Mutations in a minibinder directed at an ABM domain-containing protein

The target was an ABM domain-containing protein from Actinomycetota.

Target sequence: MKESTYAYVQDVAEEWENYERLVAVLGDGVPAGLIVHVAGPTDSGFRIIDVWESQAAWERFRNERLRPAVRRLAGDASAARPPTFRDLRGTHVLRPDNRAER

Starting binder sequence: NPADPVVVMFIMSEMDQGESPSDVAEHLVDVIGDLSRERQERILRRLREKARNKPNEAEVNEMVDRVERKLAAMS

This is the structural model for those sequences.
Amino acid sequence: MKESTYAYVQDVAEEWENYERLVAVLGDGVPAGLIVHVAGPTDSGFRIIDVWESQAAWERFRNERLRPAVRRLAGDASAARPPTFRDLRGTHVLRPDNRAER
Amino acid sequence: NPADPVVVMFIMSEMDQGESPSDVAEHLVDVIGDLSRERQERILRRLREKARNKPNEAEVNEMVDRVERKLAAMS
Repeated sequence: MKESTYAYVQDVAEEWENYERLVAVLGDGVPAGLIVHVAGPTDSGFRIIDVWESQAAWERFRNERLRPAVRRLAGDASAARPPTFRDLRGTHVLRPDNRAER
Repeated sequence: NPADPVVVMFIMSEMDQGESPSDVAEHLVDVIGDLSRERQERILRRLREKARNKPNEAEVNEMVDRVERKLAAMS
């Protein structure tokens, strides 16, 4: 079975501040296998757009980073501060060509 | 508690992605198992509310049922 690029768009009907709380617990590192991540508020919540090198790369990040972060957040809500760094708008991202394209 | 909506948000996203009720239930028990009974009950109630009229309502309710049984076995 071939691994192919795994992409999704997620519209979440929750406050943007809740996304920021989760990101604050995750920290700043770029996950292995993430190609593109864009997130921002919408009129009805927020939207995430992700592209991963493979579904397996997404699942590893979920299991190894996201799920533990949610556990920490649940146990210590005061640690879930909004991110303090100032992002450039993430709508134009150029990435090095490291695809396993043949 | 301001973390509770984030937990609910993430668990619903796992269910919406098609994760099995058993796997998500194990994750949710790991997340909330050490929290007060009041917070556990509030989070589970909110998950059932969020699932109402969704295509995966039955799966979410099964997941919550599994969590309730697991939490009861821990006490």

All structures, and all gains, losses and neutral effects, were computed rather than measured.

The first candidate carried threonine in place of the binder's Val6 and arginine in place of His27. It scored far below the starting design, which remained the incumbent. Val6, in helix 1, had rested against target Asn18, Arg21 and Leu73, while His27, in helix 2, had hydrogen-bonded to target Arg67. No reliable binding mode emerged. A hydroxyl in a partly nonpolar site and a positive charge beside an arginine were both plausible causes.

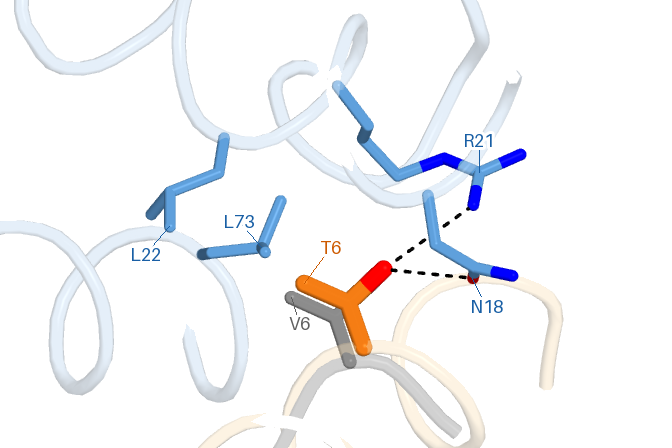
Threonine in place of Val6, near target Asn18, Arg21, Leu22 and Leu73, with the old side chain gray, the new one orange and target residues blue. In every panel, a dashed line is a polar contact in that particular model; the description keeps to bonds found in a majority of the models.

Leucine in place of Val6, threonine in place of Ser13 and asparagine in place of Arg39 gave a candidate far inferior by the score. Its position on the target was uncertain. Leucine may have crowded the site that valine had filled, and asparagine was probably too short to keep the hydrogen bond from helix 3 to the backbone of target Ala74. Ser13 had only grazed target Gln10.

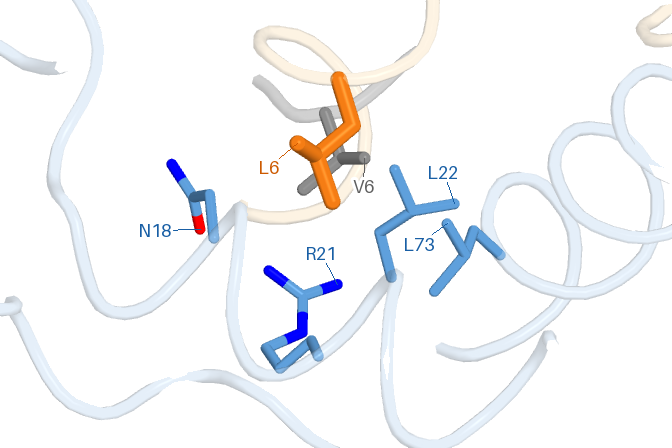
Leucine in place of Val6, with target Asn18, Arg21, Leu22 and Leu73.

With methionine in place of Phe10, glutamine in place of Asp30 and lysine in place of Arg46, the design scored about level with the incumbent, which was retained. Met10, in helix 1, kept contact with target Leu66 and Val70 and exchanged Arg67 for Leu22. At binder position 30, a salt bridge to target Arg71 gave way to a backbone hydrogen bond, while position 46 had no persistent partner on the target before or after. Binder Ser13 gained a hydrogen bond to target Gln10, so small gains and losses may have cancelled.

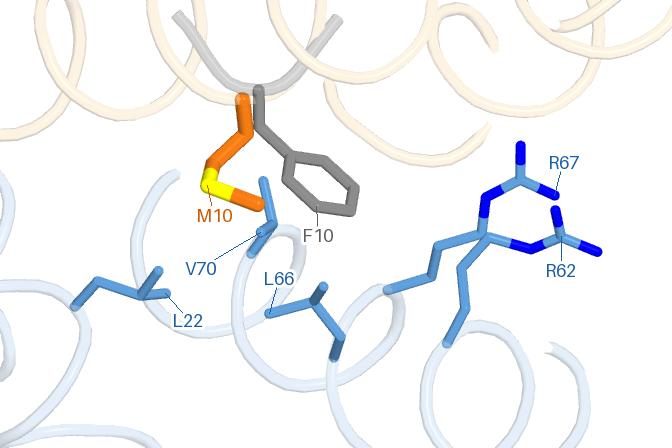
Methionine in place of Phe10, with target Leu22, Arg62, Leu66, Arg67 and Val70.

The next candidate had isoleucine in place of Asn1, asparagine in place of Ser13 and tyrosine in place of Val31, and scored far below the incumbent. Asn1 and Ser13 had made only marginal contact, whereas Val31, in helix 2, had nestled against target Val70 and Arg71. A large ring may have fitted poorly there, but the complex was too uncertain to show it.

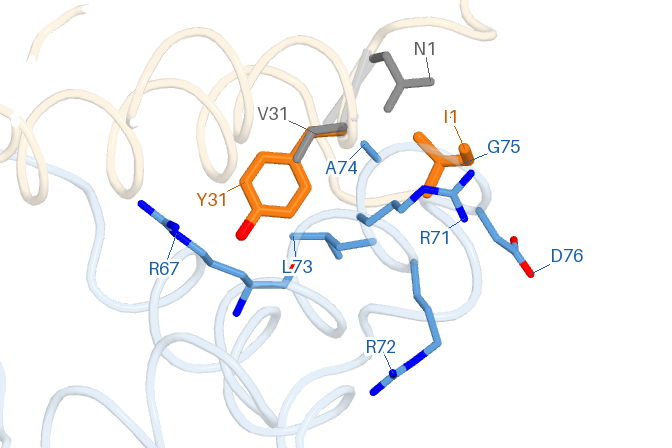
Tyrosine in place of Val31 and isoleucine in place of Asn1, overlaid on the incumbent's pose, with target Arg67, Arg71, Arg72, Leu73, Ala74, Gly75 and Asp76.

Tyrosine in place of Val7, tryptophan in place of Phe10 and tyrosine in place of Val31 were together far inferior by the score. The original residues had all lain along the target helix that runs through Leu66, Val70 and Ala74. Enlarging them at once probably left too little room for that helix, although no dependable arrangement was obtained.

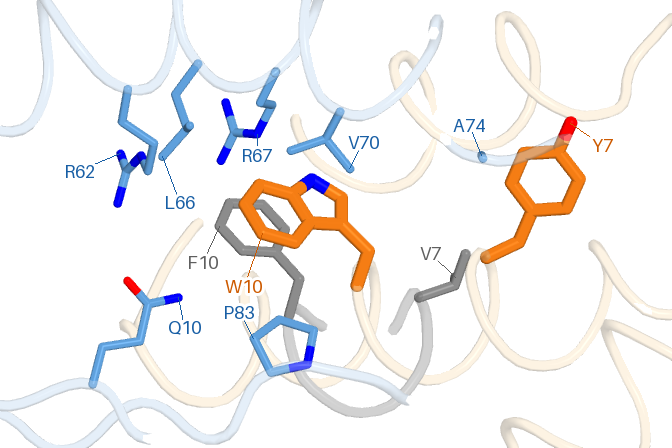
Tryptophan in place of Phe10 and tyrosine in place of Val7, with target Gln10, Arg62, Leu66, Arg67, Val70, Ala74 and Pro83.

A candidate with tyrosine in place of Met9 and alanine in place of Val31 scored below the incumbent. In helix 1, Tyr9 still met target Val12 and Phe46 but lacked methionine's contacts with Glu14 and Asn18. Ala31 touched target Arg71 but no longer reached Val70. A rigid ring may have followed the surface less well than a flexible chain, and alanine may have left a gap.

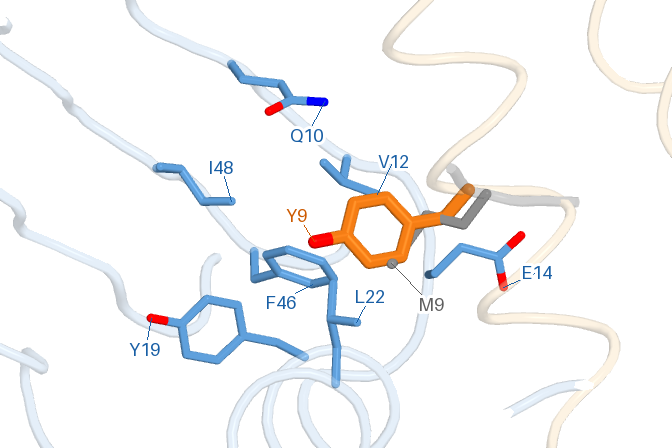
Tyrosine in place of Met9, with target Gln10, Val12, Glu14, Tyr19, Leu22, Phe46 and Ile48.

Valine in place of Phe10 was then combined with phenylalanine in place of His27. This candidate scored far above the starting design and became the incumbent. Val10 sat among the nonpolar target residues Leu22, Leu66 and Val70. Phe27 gave up histidine's hydrogen bond but lay against target Arg67 and reached Val70. Elsewhere, binder Met9 met target Leu22, binder Ser13 hydrogen-bonded to target Gln10, and binder Glu14 leaned on target Arg62, while binder Val7 left target Ala74. The smaller residue at position 10 may have let helix 1 settle as the new ring covered the target helix from the side, but neither mutation was tested alone.

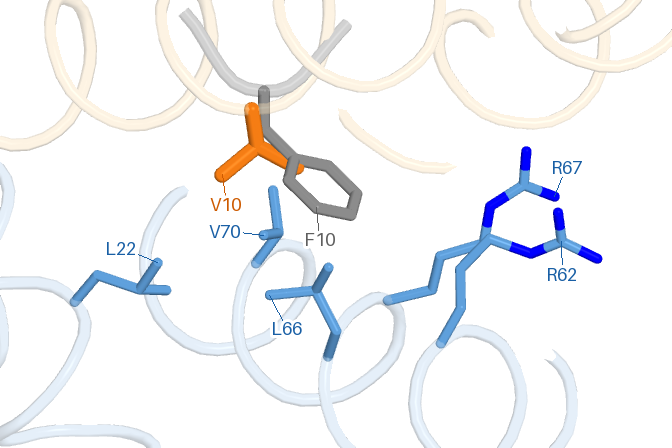
Valine in place of Phe10, with target Leu22, Arg62, Leu66, Arg67 and Val70.

Leucine in place of Phe27, with serine in place of Asp30, was inferior to the new incumbent by the score. Leu27 retained target Arg67 but lost Val70, and Ser30 offered target Arg71 a hydrogen bond where aspartate had provided close contact and a salt bridge. Binder Val7 regained target Ala74, which apparently did not offset the reduced coverage and missing charge.

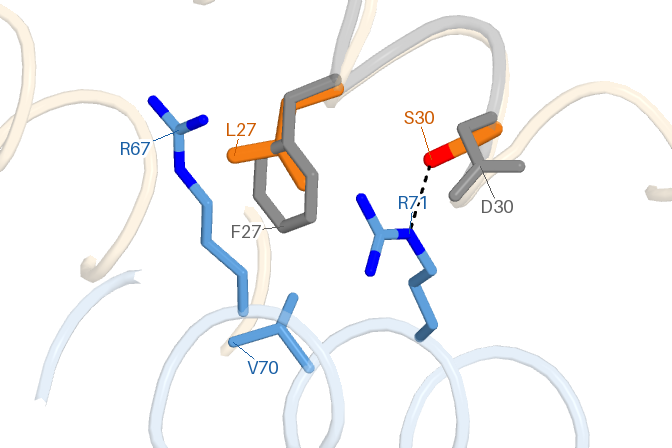
Leucine in place of Phe27 and serine in place of Asp30, with target Arg67, Val70 and Arg71.

With arginine in place of Val10 and aspartate in place of Phe27, the design scored far below the incumbent. It could not be placed reliably on the target. Both original residues had covered target Val70, and Val10 had also met target Leu22 and Leu66. Burying charges against these nonpolar side chains was probably too costly, even with target Arg67 nearby as a possible partner for aspartate.

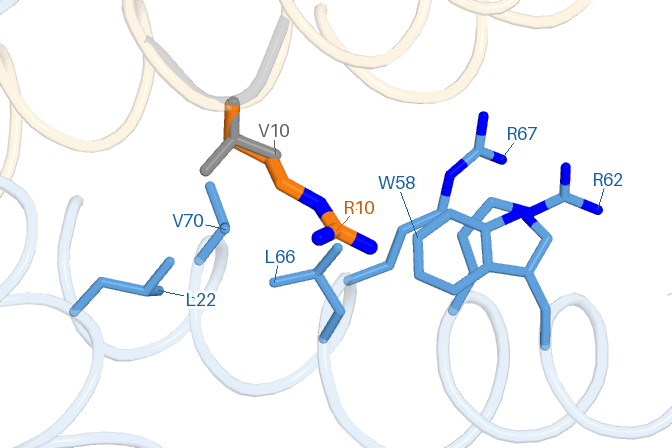
Arginine in place of Val10, overlaid on the incumbent's pose, with target Leu22, Trp58, Arg62, Leu66, Arg67 and Val70.

Alanine in place of Val10 and arginine in place of Lys50 produced a candidate far inferior by the score. Ala10 reached target Val70 but neither Leu22 nor Leu66. Arg50, in helix 3, preserved the salt bridge to target Glu14 and touched Ala13 without lysine's hydrogen bond to its backbone. Other contacts shifted both ways: binder Arg46 paired with target Glu14, for example, while binder Gln17 left target Trp58. An underfilled pocket at position 10 was a likely, though unisolated, cause.

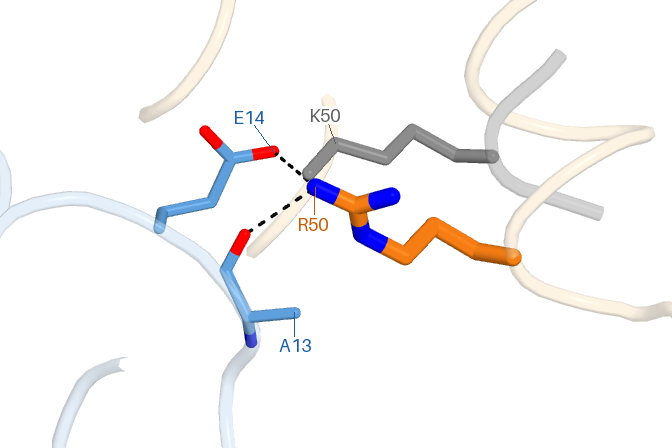
Arginine in place of Lys50, with target Ala13 and Glu14.

The candidate bearing serine in place of Asn1 and isoleucine in place of Phe27 scored far below the incumbent. Position 1 only skimmed target Ala77 with either residue. Ile27, like leucine before it, kept target Arg67 and lost Val70, and the salt bridge from binder Asp23 to target Arg67 also disappeared. Although binder Val7 picked up target Val70 and Ala74, the result suggested that a branched aliphatic chain lacked the useful reach of the ring.

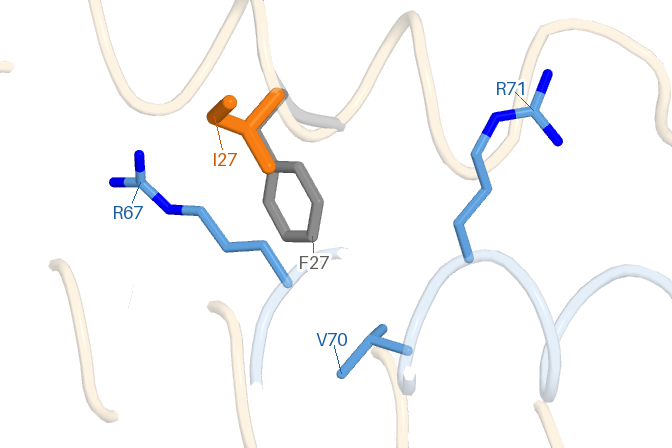
Isoleucine in place of Phe27, with target Arg67, Val70 and Arg71.

Lysines in place of Val6 and Met9, together with phenylalanine in place of Val24, were far inferior by the score. No credible complex was predicted. Val6 and Met9 had between them covered target Tyr19, Leu22, Phe46 and Leu73, a largely hydrophobic surface unlikely to accommodate charged amines. Val24, in helix 2, had only brushed target Arg67, and the effect of enlarging it was unclear.

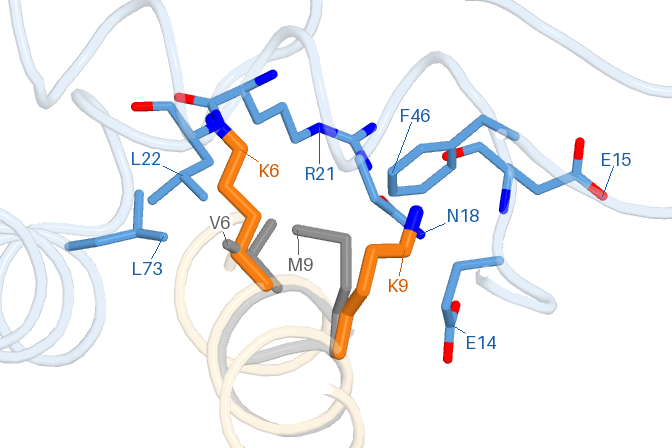
Lysines in place of Met9 and Val6, overlaid on the incumbent's pose, with target Glu14, Glu15, Asn18, Arg21, Leu22, Phe46 and Leu73.

Arginine in place of Pro5, methionine in place of Gln17 and arginine in place of Glu49 gave a candidate that scored above the incumbent, and all three mutations were carried forward. Arg5, early in helix 1, formed a salt bridge with target Glu15, whereas proline had hardly engaged the target. At the other end of that helix, Gln17 had rested on target Trp58. Met17 kept this contact and extended to Tyr6, Tyr8 and Gln10 on a target strand, an aromatic-rich patch suited to a flexible nonpolar chain. Position 49 made no lasting contact in either form. Binder Pro2 and Val7 also gained target Arg21 and Ala74, respectively. The new charge pair, the broader packing or both could have explained the gain.

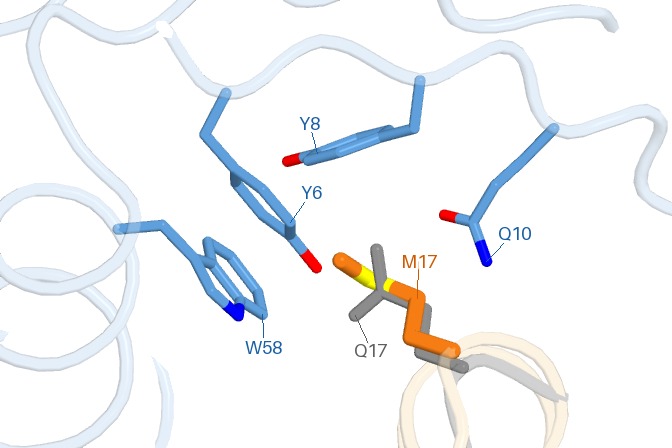
Methionine in place of Gln17, with target Tyr6, Tyr8, Gln10 and Trp58.

Glutamate in place of Asp16 and isoleucine in place of Val24 left the score essentially unchanged and were not adopted. Both conservative mutations lay at the rim, with Glu16 glancing off target Gln10 and Asp11, and Ile24 off target Arg67. Changes elsewhere were mixed and may have balanced: binder Glu19 hydrogen-bonded to target Trp58 but approached the like-charged Glu59, and binder Val10 lost target Leu22.

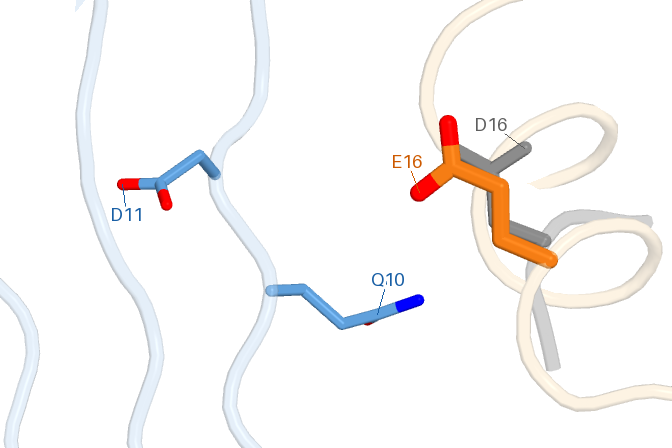
Glutamate in place of Asp16, with target Gln10 and Asp11.

A candidate with tyrosines in place of Asp23 and Val31 and isoleucine in place of Leu35 scored far below the incumbent. Tyr23 hydrogen-bonded to target Arg62 instead of pairing with Arg67, and Tyr31 added target Arg67 to valine's contacts. Ile35, in a loop, largely withdrew from target Ala74. Binder Glu14 switched its salt bridge from target Arg67 to Arg62, and binder Val10 lost target Leu22 and Leu66. The added bulk may have lifted the binder from the hydrophobic centre of the site.

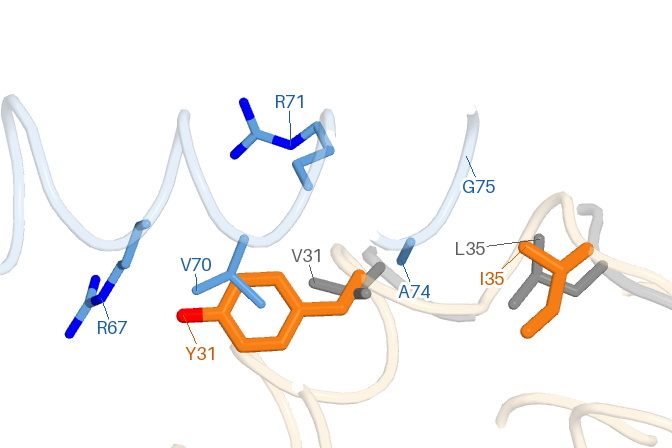
Tyrosine in place of Val31 and isoleucine in place of Leu35, with target Arg67, Val70, Arg71, Ala74 and Gly75.

With arginine in place of the binder's Glu14 and asparagine in place of Phe27, the design was far inferior by the score. Its binding mode was unresolved. The glutamate, in helix 1, had lain against target Arg62 and paired with Arg67, so reversing its charge probably introduced repulsion. Small, polar asparagine was also unlikely to replace a ring that had spanned target Arg67, Val70 and Arg71.

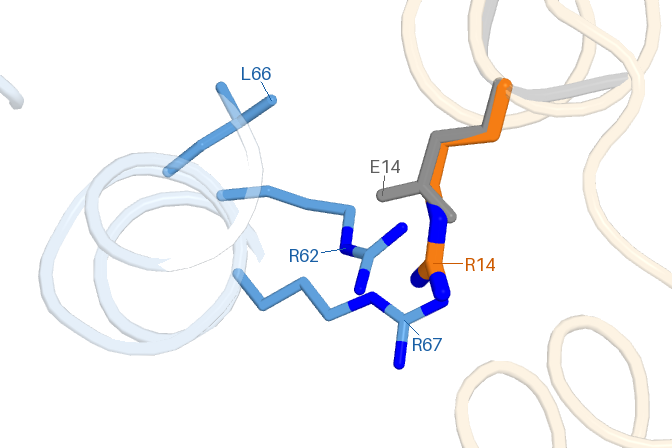
Arginine in place of binder Glu14, overlaid on the incumbent's pose, with target Arg62, Leu66 and Arg67.

Arginine in place of the binder's Glu14, this time with glutamates in place of Asp23 and Asp30, scored far below the incumbent. Arg14 sat close to the positive charges of target Arg62 and Arg67. Glu23 lost aspartate's salt bridge to target Arg67, while Glu30 turned from target Arg71 to Arg67, and binder Phe27 also lost target Arg71. Repulsion at position 14 fitted both candidates with this reversal, though the longer acids may have contributed here.

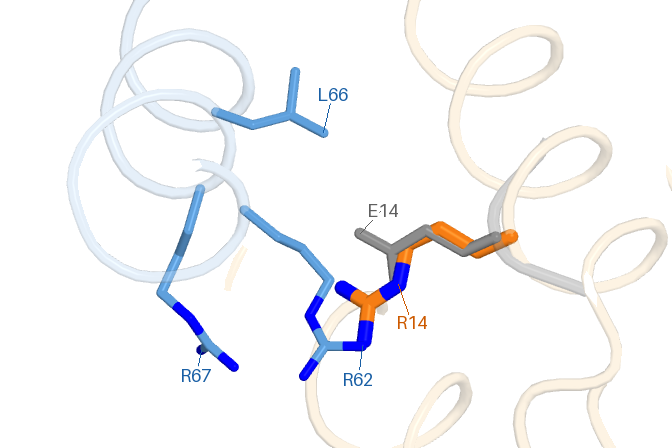
Arginine in place of binder Glu14, with target Arg62, Leu66 and Arg67.

The best design overall carried Arg5, Val10, Met17, Phe27 and Arg49. It was far superior to the starting design by the score, and its interface was predicted with confidence.

Final binder sequence: NPADRVVVMVIMSEMDMGESPSDVAEFLVDVIGDLSRERQERILRRLRRKARNKPNEAEVNEMVDRVERKLAAMS

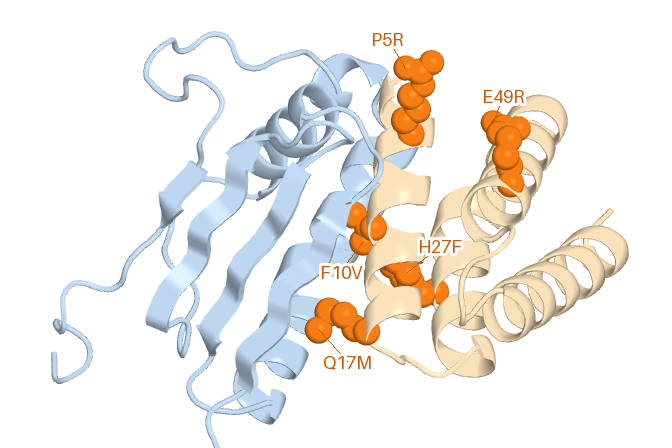
The final complex, with the target pale blue, the binder pale orange and the side chains that differ from the start as orange spheres.

Because mutations always came in groups, the preferences of single positions remained inferences. The predictions favored a nonpolar face on binder helix 1: valine at position 6 against target Leu22 and Leu73, methionine at 9 against target Tyr19 and Phe46, a medium-sized residue such as valine at 10 against target Leu22, Leu66 and Val70, and methionine at 17 beside target Tyr6, Tyr8 and Trp58. Along the target helix from Arg67 to Ala74, they favored phenylalanine at binder position 27, compact valine at 31 and leucine at 35.

Around this core, the favored designs set binder Glu14, Glu19, Asp23 and Asp30 against the target's Arg62, Arg67 and Arg71, and binder Arg5 and Lys50 against the target's Glu15 and Glu14. Binder Ser13 and Arg39 added hydrogen bonds to target Gln10 and the backbone of Ala74. The predictions disfavored designs with charges at binder positions 6, 9, 10 or 27, alanine at 10, an aliphatic or small polar replacement for Phe27, tyrosine at 31, or a positive charge at 14.